Editing a nanobody against a Rhodobacterales SPOR domain

The target is a SPOR domain-containing protein from Rhodobacterales, and the sequence used here may cover just one domain.

Target sequence: MKASLSAEDAAVTAAIDAVSRQLSAAVTREVPADTIPKGTRLVQLGAFDSPEIAREQWDKLNRRFAVYLGSKDRVVQKATSGGRVFYRLRAMGFEDIADARRFCSALVSEKADCIPVVTR

Starting binder, a 120-residue nanobody: QVQLQESGGGLVQAGGSLRLSCAASGSIFIIDYMGWYRQAPGKQRELLASISSDGDTDYADSVKDRFTISRDNAKNTVYLQINSLKPEDTAVYYCNSILPRRGPSNNFYWGQGTQVTVSS

Structure prediction before any mutation:
């Protein structure tokens, strides 16, 4: 039986991909933005030209910050300003503003983008 | 391609006031959030206030009675009025802004900072 370097590389790649998908699936609940009550404390992790790019950024951040993001729900909120449509990447699951600020302080100290926000 | 420049810092007596400005320049189509942070020596950078393109504001509890954020979207400029200054407000003050991006990346831009020094 021949075990090639290609077969070994494919198995390692598949294992890495499976772990990556499992971590993403374990923490990826997405809450529709229009179902979130007004006054809810969220954090914003970025803004993007498409919802797909916002979700890609979530996966990147979650691989880096699973300890912080693992218990949070993903929110992709469509926004319009100056006639231009864009998509805010946000996280939900904070008890209050102090909780959201602690979360953002941790990310910012690790040079990641984060700002507490409130739904209106 | 985007640059943020703070101004308006300086030396001021306790009880005094300053108005900080931050102008964004470069290839800008839309800015989502603008905000103000500060960092004293040996401390982590602290979010003080933020303002969305729609004018929604949020403040840290420690400053909400003394600081006021505003923005002029036509000038891509954010302001921070800082009143009743205390020696513990001494820090470098930074502005930031969030611009929508086409790729999954960090999209917060930071200025170089302006020093505020409050003498007793």
């Amino acid at each position: 039986m021949k075990a090639s370097l290609s077969a070994e590389d494919a198995a390692v790649t598949a294992a890495i991909d499976a772990v990556s998908r499992q971590l993403s699936a374990a923490v990826t609940r997405e809450v529709p933005a229009d179902t979130i009550p007004k006054g809810t404390r969220l954090v914003q992790l970025g803004a993007f030209d498409s919802p797909e790019i916002a979700r890609e950024q979530w996966d990147k951040l979650n691989r880096r910050f699973a300890v912080y993001l693992g218990s949070k729900d993903r929110v992709v909120q469509k926004a319009t300003s100056g006639g231009r449509v864009f998509y805010r990447l946000r996280a939900m699951g904070f008890e209050d503003i102090a909780d959201a600020r602690r979360f953002c302080s941790a990310l910012v100290s690790e040079k990641a983008d984060c700002i507490p926000v409130v739904t209106r | 391609q985007v640059q943020l420049q703070e101004s308006g810092g300086g030396l001021v007596q306790a009880g005094g006031s300053l108005r900080l400005s931050c102008a964004a320049s470069g290839s800008i189509f839309i800015i989502d959030y603008m905000g103000w942070y500060r960092q004293a020596p040996g401390k982590q950078r602290e979010l003080l206030a933020s303002i969305s393109s729609d004018g929604d504001t949020d403040y840290a509890d420690s400053v909400k009675d003394r600081f006021t954020i505003s923005r002029d979207n036509a000038k891509n400029t954010v302001y921070l009025q800082i009143n009743s200054l205390k020696p513990e407000d001494t820090a470098v003050y930074y502005c930031n802004s969030i611009l929508p991006r086409r790729g999954p990346s960090n999209n917060f831009y930071w200025g170089q900072g302006t020093q505020v020094t409050v003498s007793s």

The site centres on the target's strands, where Phe48, Phe86, Ile115 and Val117 lie among polar residues such as Gln44, Arg88 and Arg90. It extends to a helix carrying Gln57 and Lys60 and a loop carrying Asp113. Numbering runs sequentially along each chain and follows no antibody scheme. All structures and outcomes here come from computation, and none is measured. Each step edits the best design so far, called the parent sequence.

1. Asp56Val in CDR2 leaves predicted affinity about the same. Both side chains rest against target Arg120, which suggests that this contact does not need a negative charge. The parent sequence keeps Asp56.

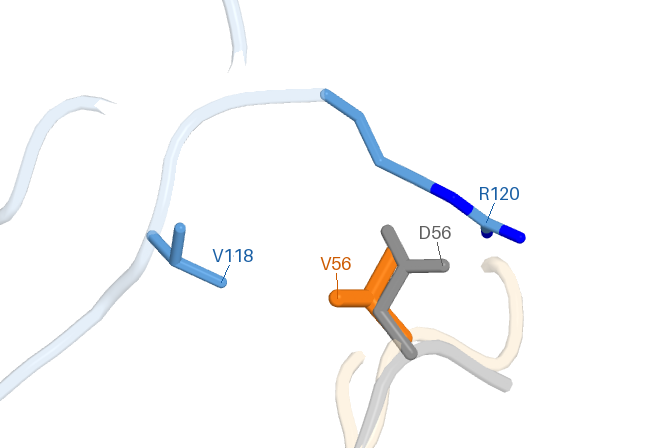
Asp56Val near target Val118 and Arg120, with the old side chain in gray, the new one in orange and target residues in blue. Throughout, dashed lines are the polar contacts of just the one model drawn; only those that persist from model to model count as bonds in the text.

2. Tyr33Ser in CDR1, with Gly103Lys and Ser105His in CDR3, is predicted to be neutral. Tyr33 lies against target Gln44 and Val117 and hydrogen-bonds to Arg90, whereas serine only grazes Ile115. Position 103 remains marginal, and His105 keeps the backbone hydrogen bond to target Gln57. Binder Ser53 and Asp54 now engage target Arg88, perhaps offsetting the missing ring. None of the edits is kept.

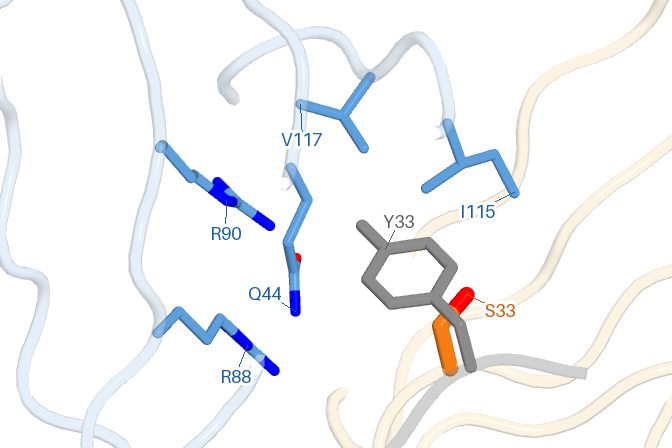
Tyr33Ser among target Gln44, Arg90, Ile115 and Val117.

3. Tyr33Phe, Pro104Thr and Asn107Tyr together give a large predicted loss. Phe33 lacks the hydroxyl that bonds to target Arg90. In CDR3, Thr104 gives up proline's seat on the target helix at Ile53, Glu56, Gln57 and Lys60, while the bulky Tyr107 bonds to the backbone of target Leu45 instead of Ala47. Any of these could contribute, and all are dropped.

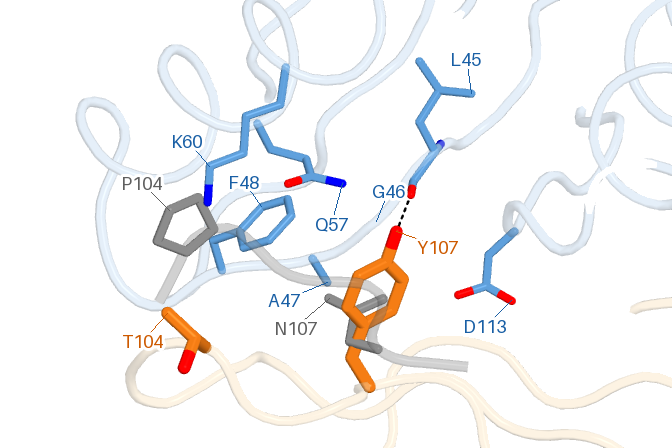
Asn107Tyr and Pro104Thr with target Leu45, Ala47, Gln57, Lys60 and Asp113.

4. Phe108His in CDR3 is expected to reduce affinity sharply. Phenylalanine covers target Asp113, Cys114 and Ile115, and its backbone bonds to Asp113. The more polar histidine has a hydrogen bond to that aspartate but none of the packing. Binder Pro100 also loses contact with target Ala47 and Phe48, suggesting a wider disturbance of the loop. The edit is discarded.

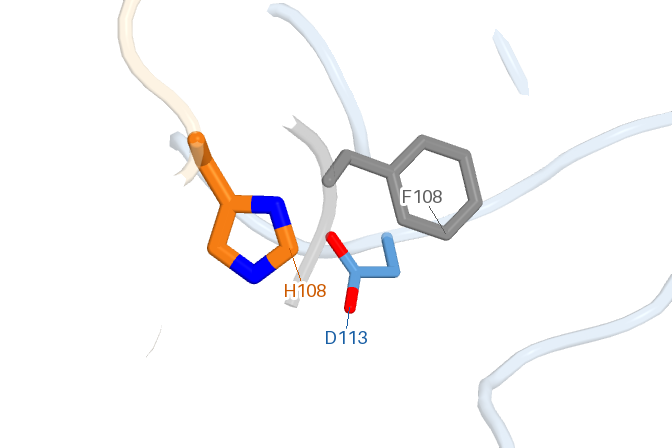
Phe108His beside target Asp113, with the old binder laid onto the new pose.

5. Phe108Met brings a predicted gain. Methionine retains the backbone bond and packing at target Asp113, although packing on Cys114 and Ile115 disappears, as does the salt bridge from binder Arg102 to target Asp49. The contacts do not explain the gain; a flexible, nonpolar chain may simply fit more easily than either ring. Met108 enters the parent sequence.

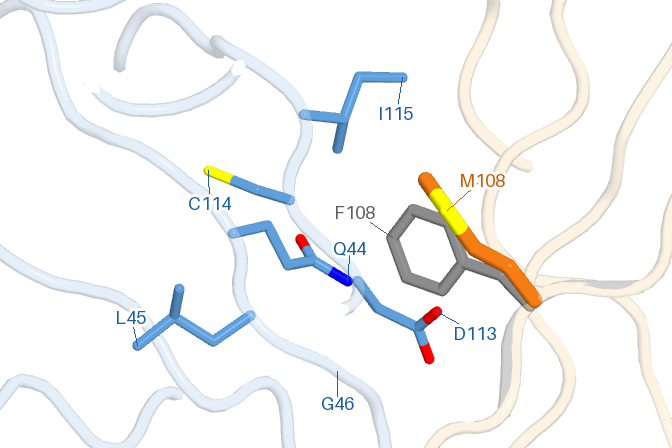
Phe108Met with target Gly46, Asp113, Cys114 and Ile115.

6. Asp56Asn makes no appreciable difference to predicted affinity. Asparagine leans on target Arg120 just as aspartate and valine do, so this position appears tolerant. Asp56 stays.

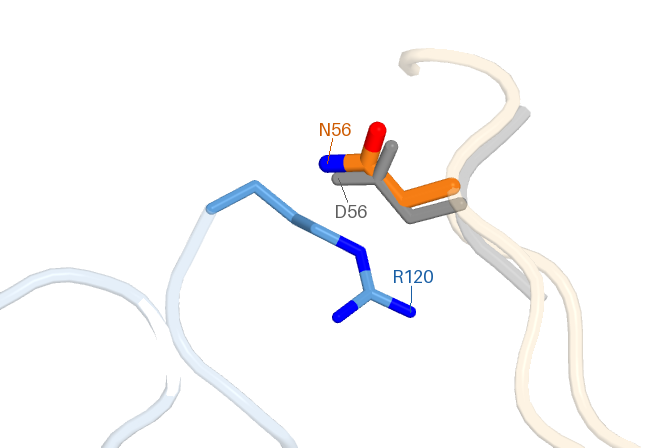
Asp56Asn next to target Arg120.

7. Asn106Val in CDR3 is expected to reduce affinity. In the parent sequence, Asn106 hydrogen-bonds to the backbone of target Lys111 and sits against Asp113. Valine has no polar side-chain group and only brushes them. Binder Arg101 and Pro104 also lose contacts, so asparagine may help position the loop. It is retained.

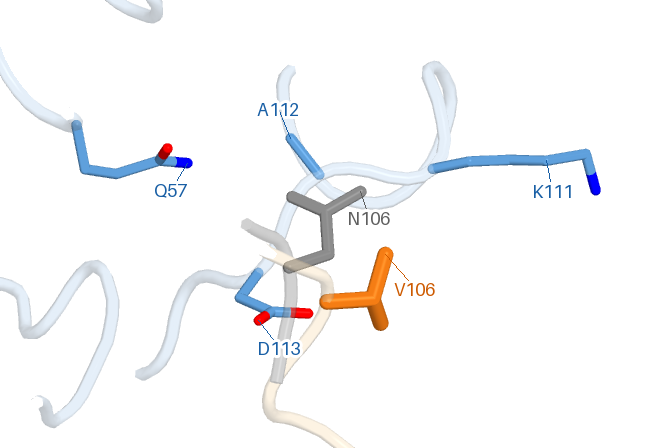
Asn106Val near target Lys111, Ala112 and Asp113.

8. Asp32Gln in CDR1 produces a large predicted loss. Asp32 forms a salt bridge with target Arg88, hydrogen-bonds to Gln44 and lies against Phe86. With glutamine, the binder cannot be placed reliably, so there are no new contacts to interpret. The charge, the shorter reach or both probably matter, and Asp32 remains.

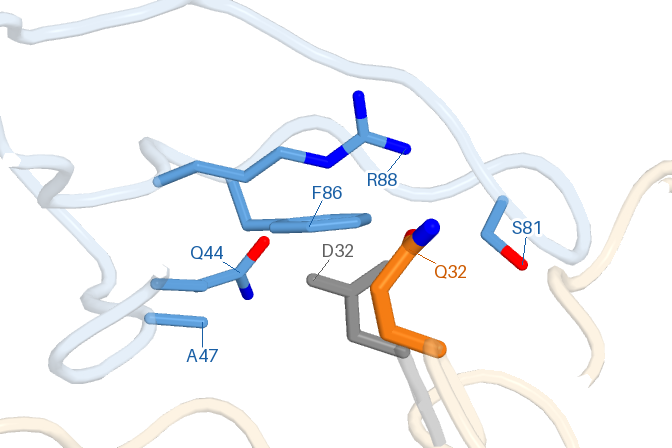
Asp32Gln with target Gln44, Phe86 and Arg88.

9. Tyr33Phe, combined with Ser52Glu and Asp58Asn in CDR2, lowers predicted affinity. Glu52 makes salt bridges with target Arg88 and Arg90, where serine has hardly any contact. However, Phe33 loses the hydrogen bond to target Arg90, and Asn58 loses the salt bridge to target Arg41. New charge pairs evidently do not guarantee improvement, though the individual effects cannot be separated. The parent sequence stands.

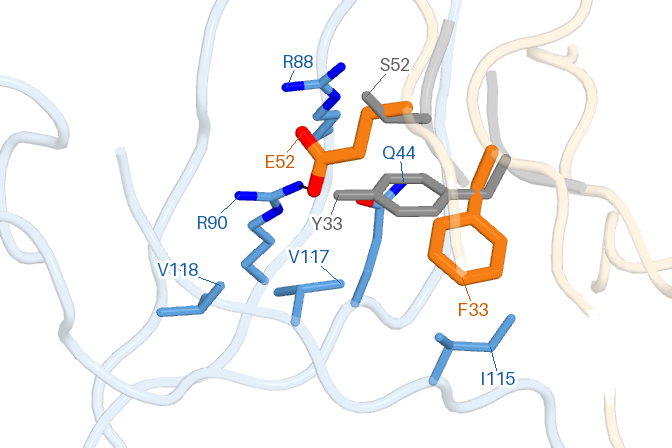
Tyr33Phe and Ser52Glu with target Arg88, Arg90, Ile115 and Val117.

10. Ser53Glu in CDR2 results in a predicted loss. Serine makes only faint contact in this parent sequence, while glutamate touches and hydrogen-bonds to target Ser81. Elsewhere, backbone bonds vanish between binder Phe29 and target Arg84, and between framework Leu47 and target Arg101. The local contact may come at the price of a shifted binder, and the edit is set aside.

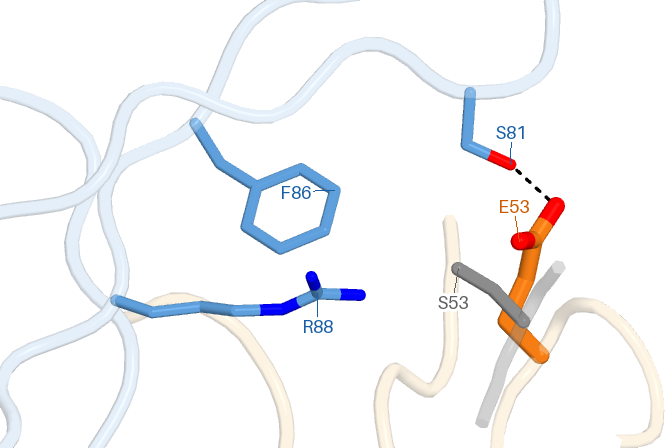
Ser53Glu near target Ser81, Phe86 and Arg88.

11. Asn107Ser is expected to enhance affinity. Serine preserves the hydrogen bonds to the target's Ala47 backbone and to Asp113, and adds packing against Gly46. Because glycine leaves the strand's backbone exposed, a short polar side chain plausibly settles closer to it. Ser107 is carried forward.

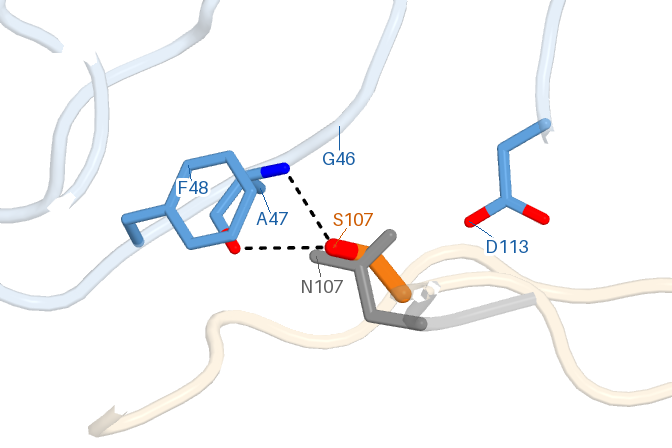
Asn107Ser with target Gly46, Ala47, Phe48 and Asp113.

12. Ile98Lys, Arg101Leu and Ser107Thr, all in CDR3, cause a steep predicted loss. No dependable pose emerges. Lysine may bring charge into a confined spot, leucine may disturb the backbone pairing with target Ala47 and Asp49, or threonine's methyl may crowd target Gly46. This step cannot distinguish these possibilities, and nothing is kept.

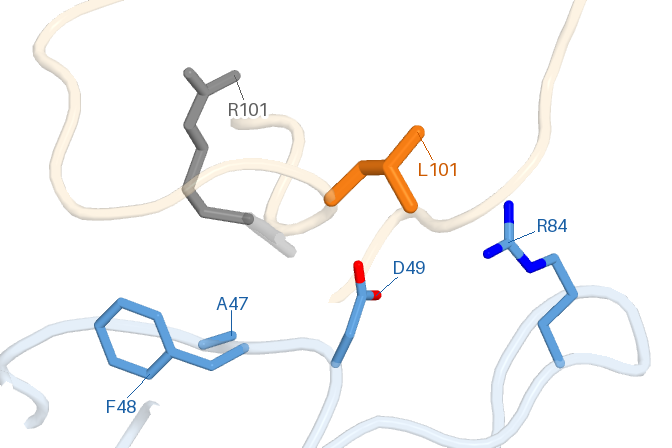
Binder Arg101Leu with target Ala47, Phe48, Asp49 and Arg84.

13. Tyr33Glu, Pro104Ala and Asn106Gly are together expected to reduce affinity. Glu33 forms a salt bridge with target Arg90, but Ala104 merely skims the target helix and Gly106 loses the bond to target Lys111. Removing proline and adding glycine may also loosen CDR3. The parent sequence is unchanged.

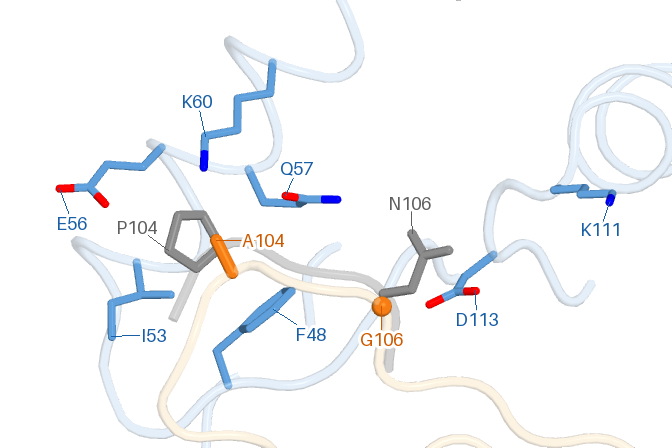
Pro104Ala and Asn106Gly with target Ile53, Gln57, Lys60, Lys111 and Asp113.

14. With Tyr33Thr, predicted affinity holds level. Threonine replaces tyrosine's contacts with a hydrogen bond to target Gln44 and packing against Ile115, while binder Ile98 gains contact with target Gly46 and Ala47. As in step 2, the ring seems replaceable, but Tyr33 stays.

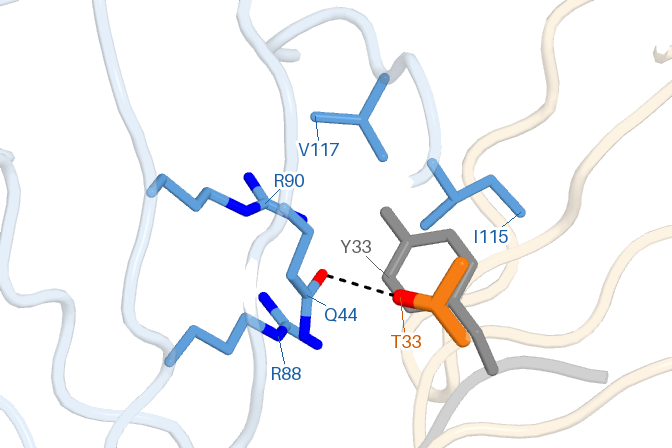
Tyr33Thr among target Gln44, Arg90, Ile115 and Val117.

15. Asn106Tyr leads to a large predicted loss. Tyrosine forfeits the bond to the target's Lys111 backbone and makes only glancing contact with Ala47, Phe48 and Asp113. Alongside the valine and glycine variants, this points to a need for a compact hydrogen-bonding side chain. Asn106 is kept.

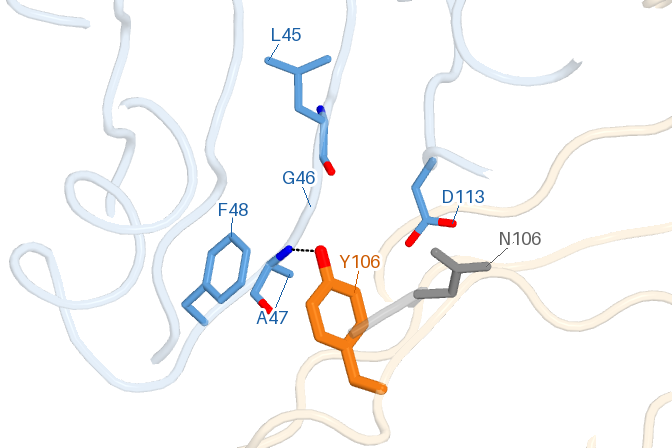
Asn106Tyr near target Ala47, Phe48 and Asp113, with the old binder laid onto the new pose.

16. Ser53Ile and Asp54Glu in CDR2, with Arg101Gln in CDR3, yield a predicted gain. Binder Ile53 packs against target Ser81 in place of serine's hydrogen bond. The longer Glu54 makes a salt bridge with target Arg88, which Asp54 scarcely reaches in the parent sequence. Gln101 keeps the backbone pairing with target Ala47 and Asp49 and the contact with Phe48, while shedding positive charge near an arginine-rich surface. No single edit can take the credit, and all are adopted.

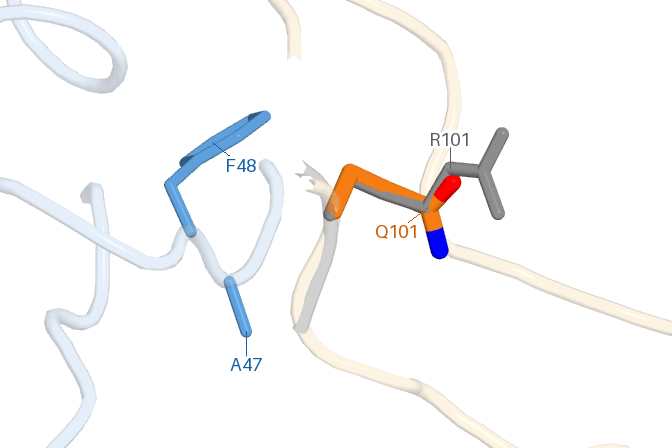
Binder Arg101Gln beside target Ala47 and Phe48.

The best design comes from step 16 and carries Ser53Ile, Asp54Glu, Arg101Gln, Asn107Ser and Phe108Met. Its interface is modelled with confidence, and it shows a large predicted gain over the start.

Final sequence: QVQLQESGGGLVQAGGSLRLSCAASGSIFIIDYMGWYRQAPGKQRELLASISIEGDTDYADSVKDRFTISRDNAKNTVYLQINSLKPEDTAVYYCNSILPQRGPSNSMYWGQGTQVTVSS

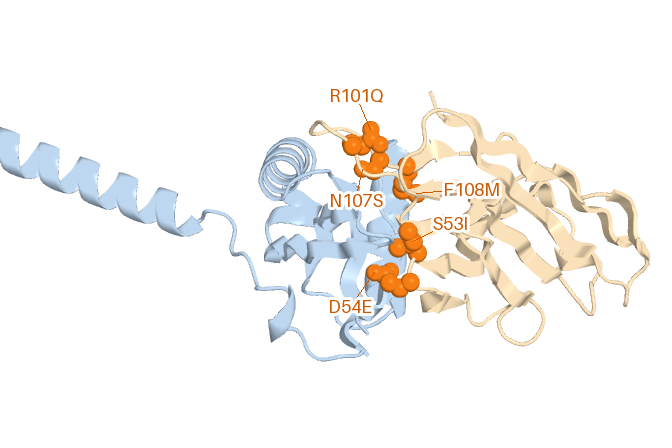
The whole final complex, with the target in pale blue, the binder in pale orange and side chains that differ from the start as orange spheres.

Against this target, the predictions favor a CDR3 that fits closely along exposed backbone. That means a small polar serine at 107, a hydrogen-bonding asparagine at 106 and a flexible, nonpolar methionine at 108. Binder position 101 pairs through its backbone as either arginine or glutamine. Pro104 against the target helix looks worth preserving, although it is only replaced alongside other edits.

Facing target Arg88, the predictions favor aspartate at binder position 32 and, as part of a combined change, glutamate at 54 beside isoleucine at 53. Binder positions 33 and 56 allow some variety. The models disfavor glutamine at 32, valine or tyrosine at 106 and histidine at 108. They also caution against adding acids merely because the surface is rich in arginine: glutamate at 53, and the combinations with glutamate at 33 or 52, all make new contacts yet lower predicted affinity.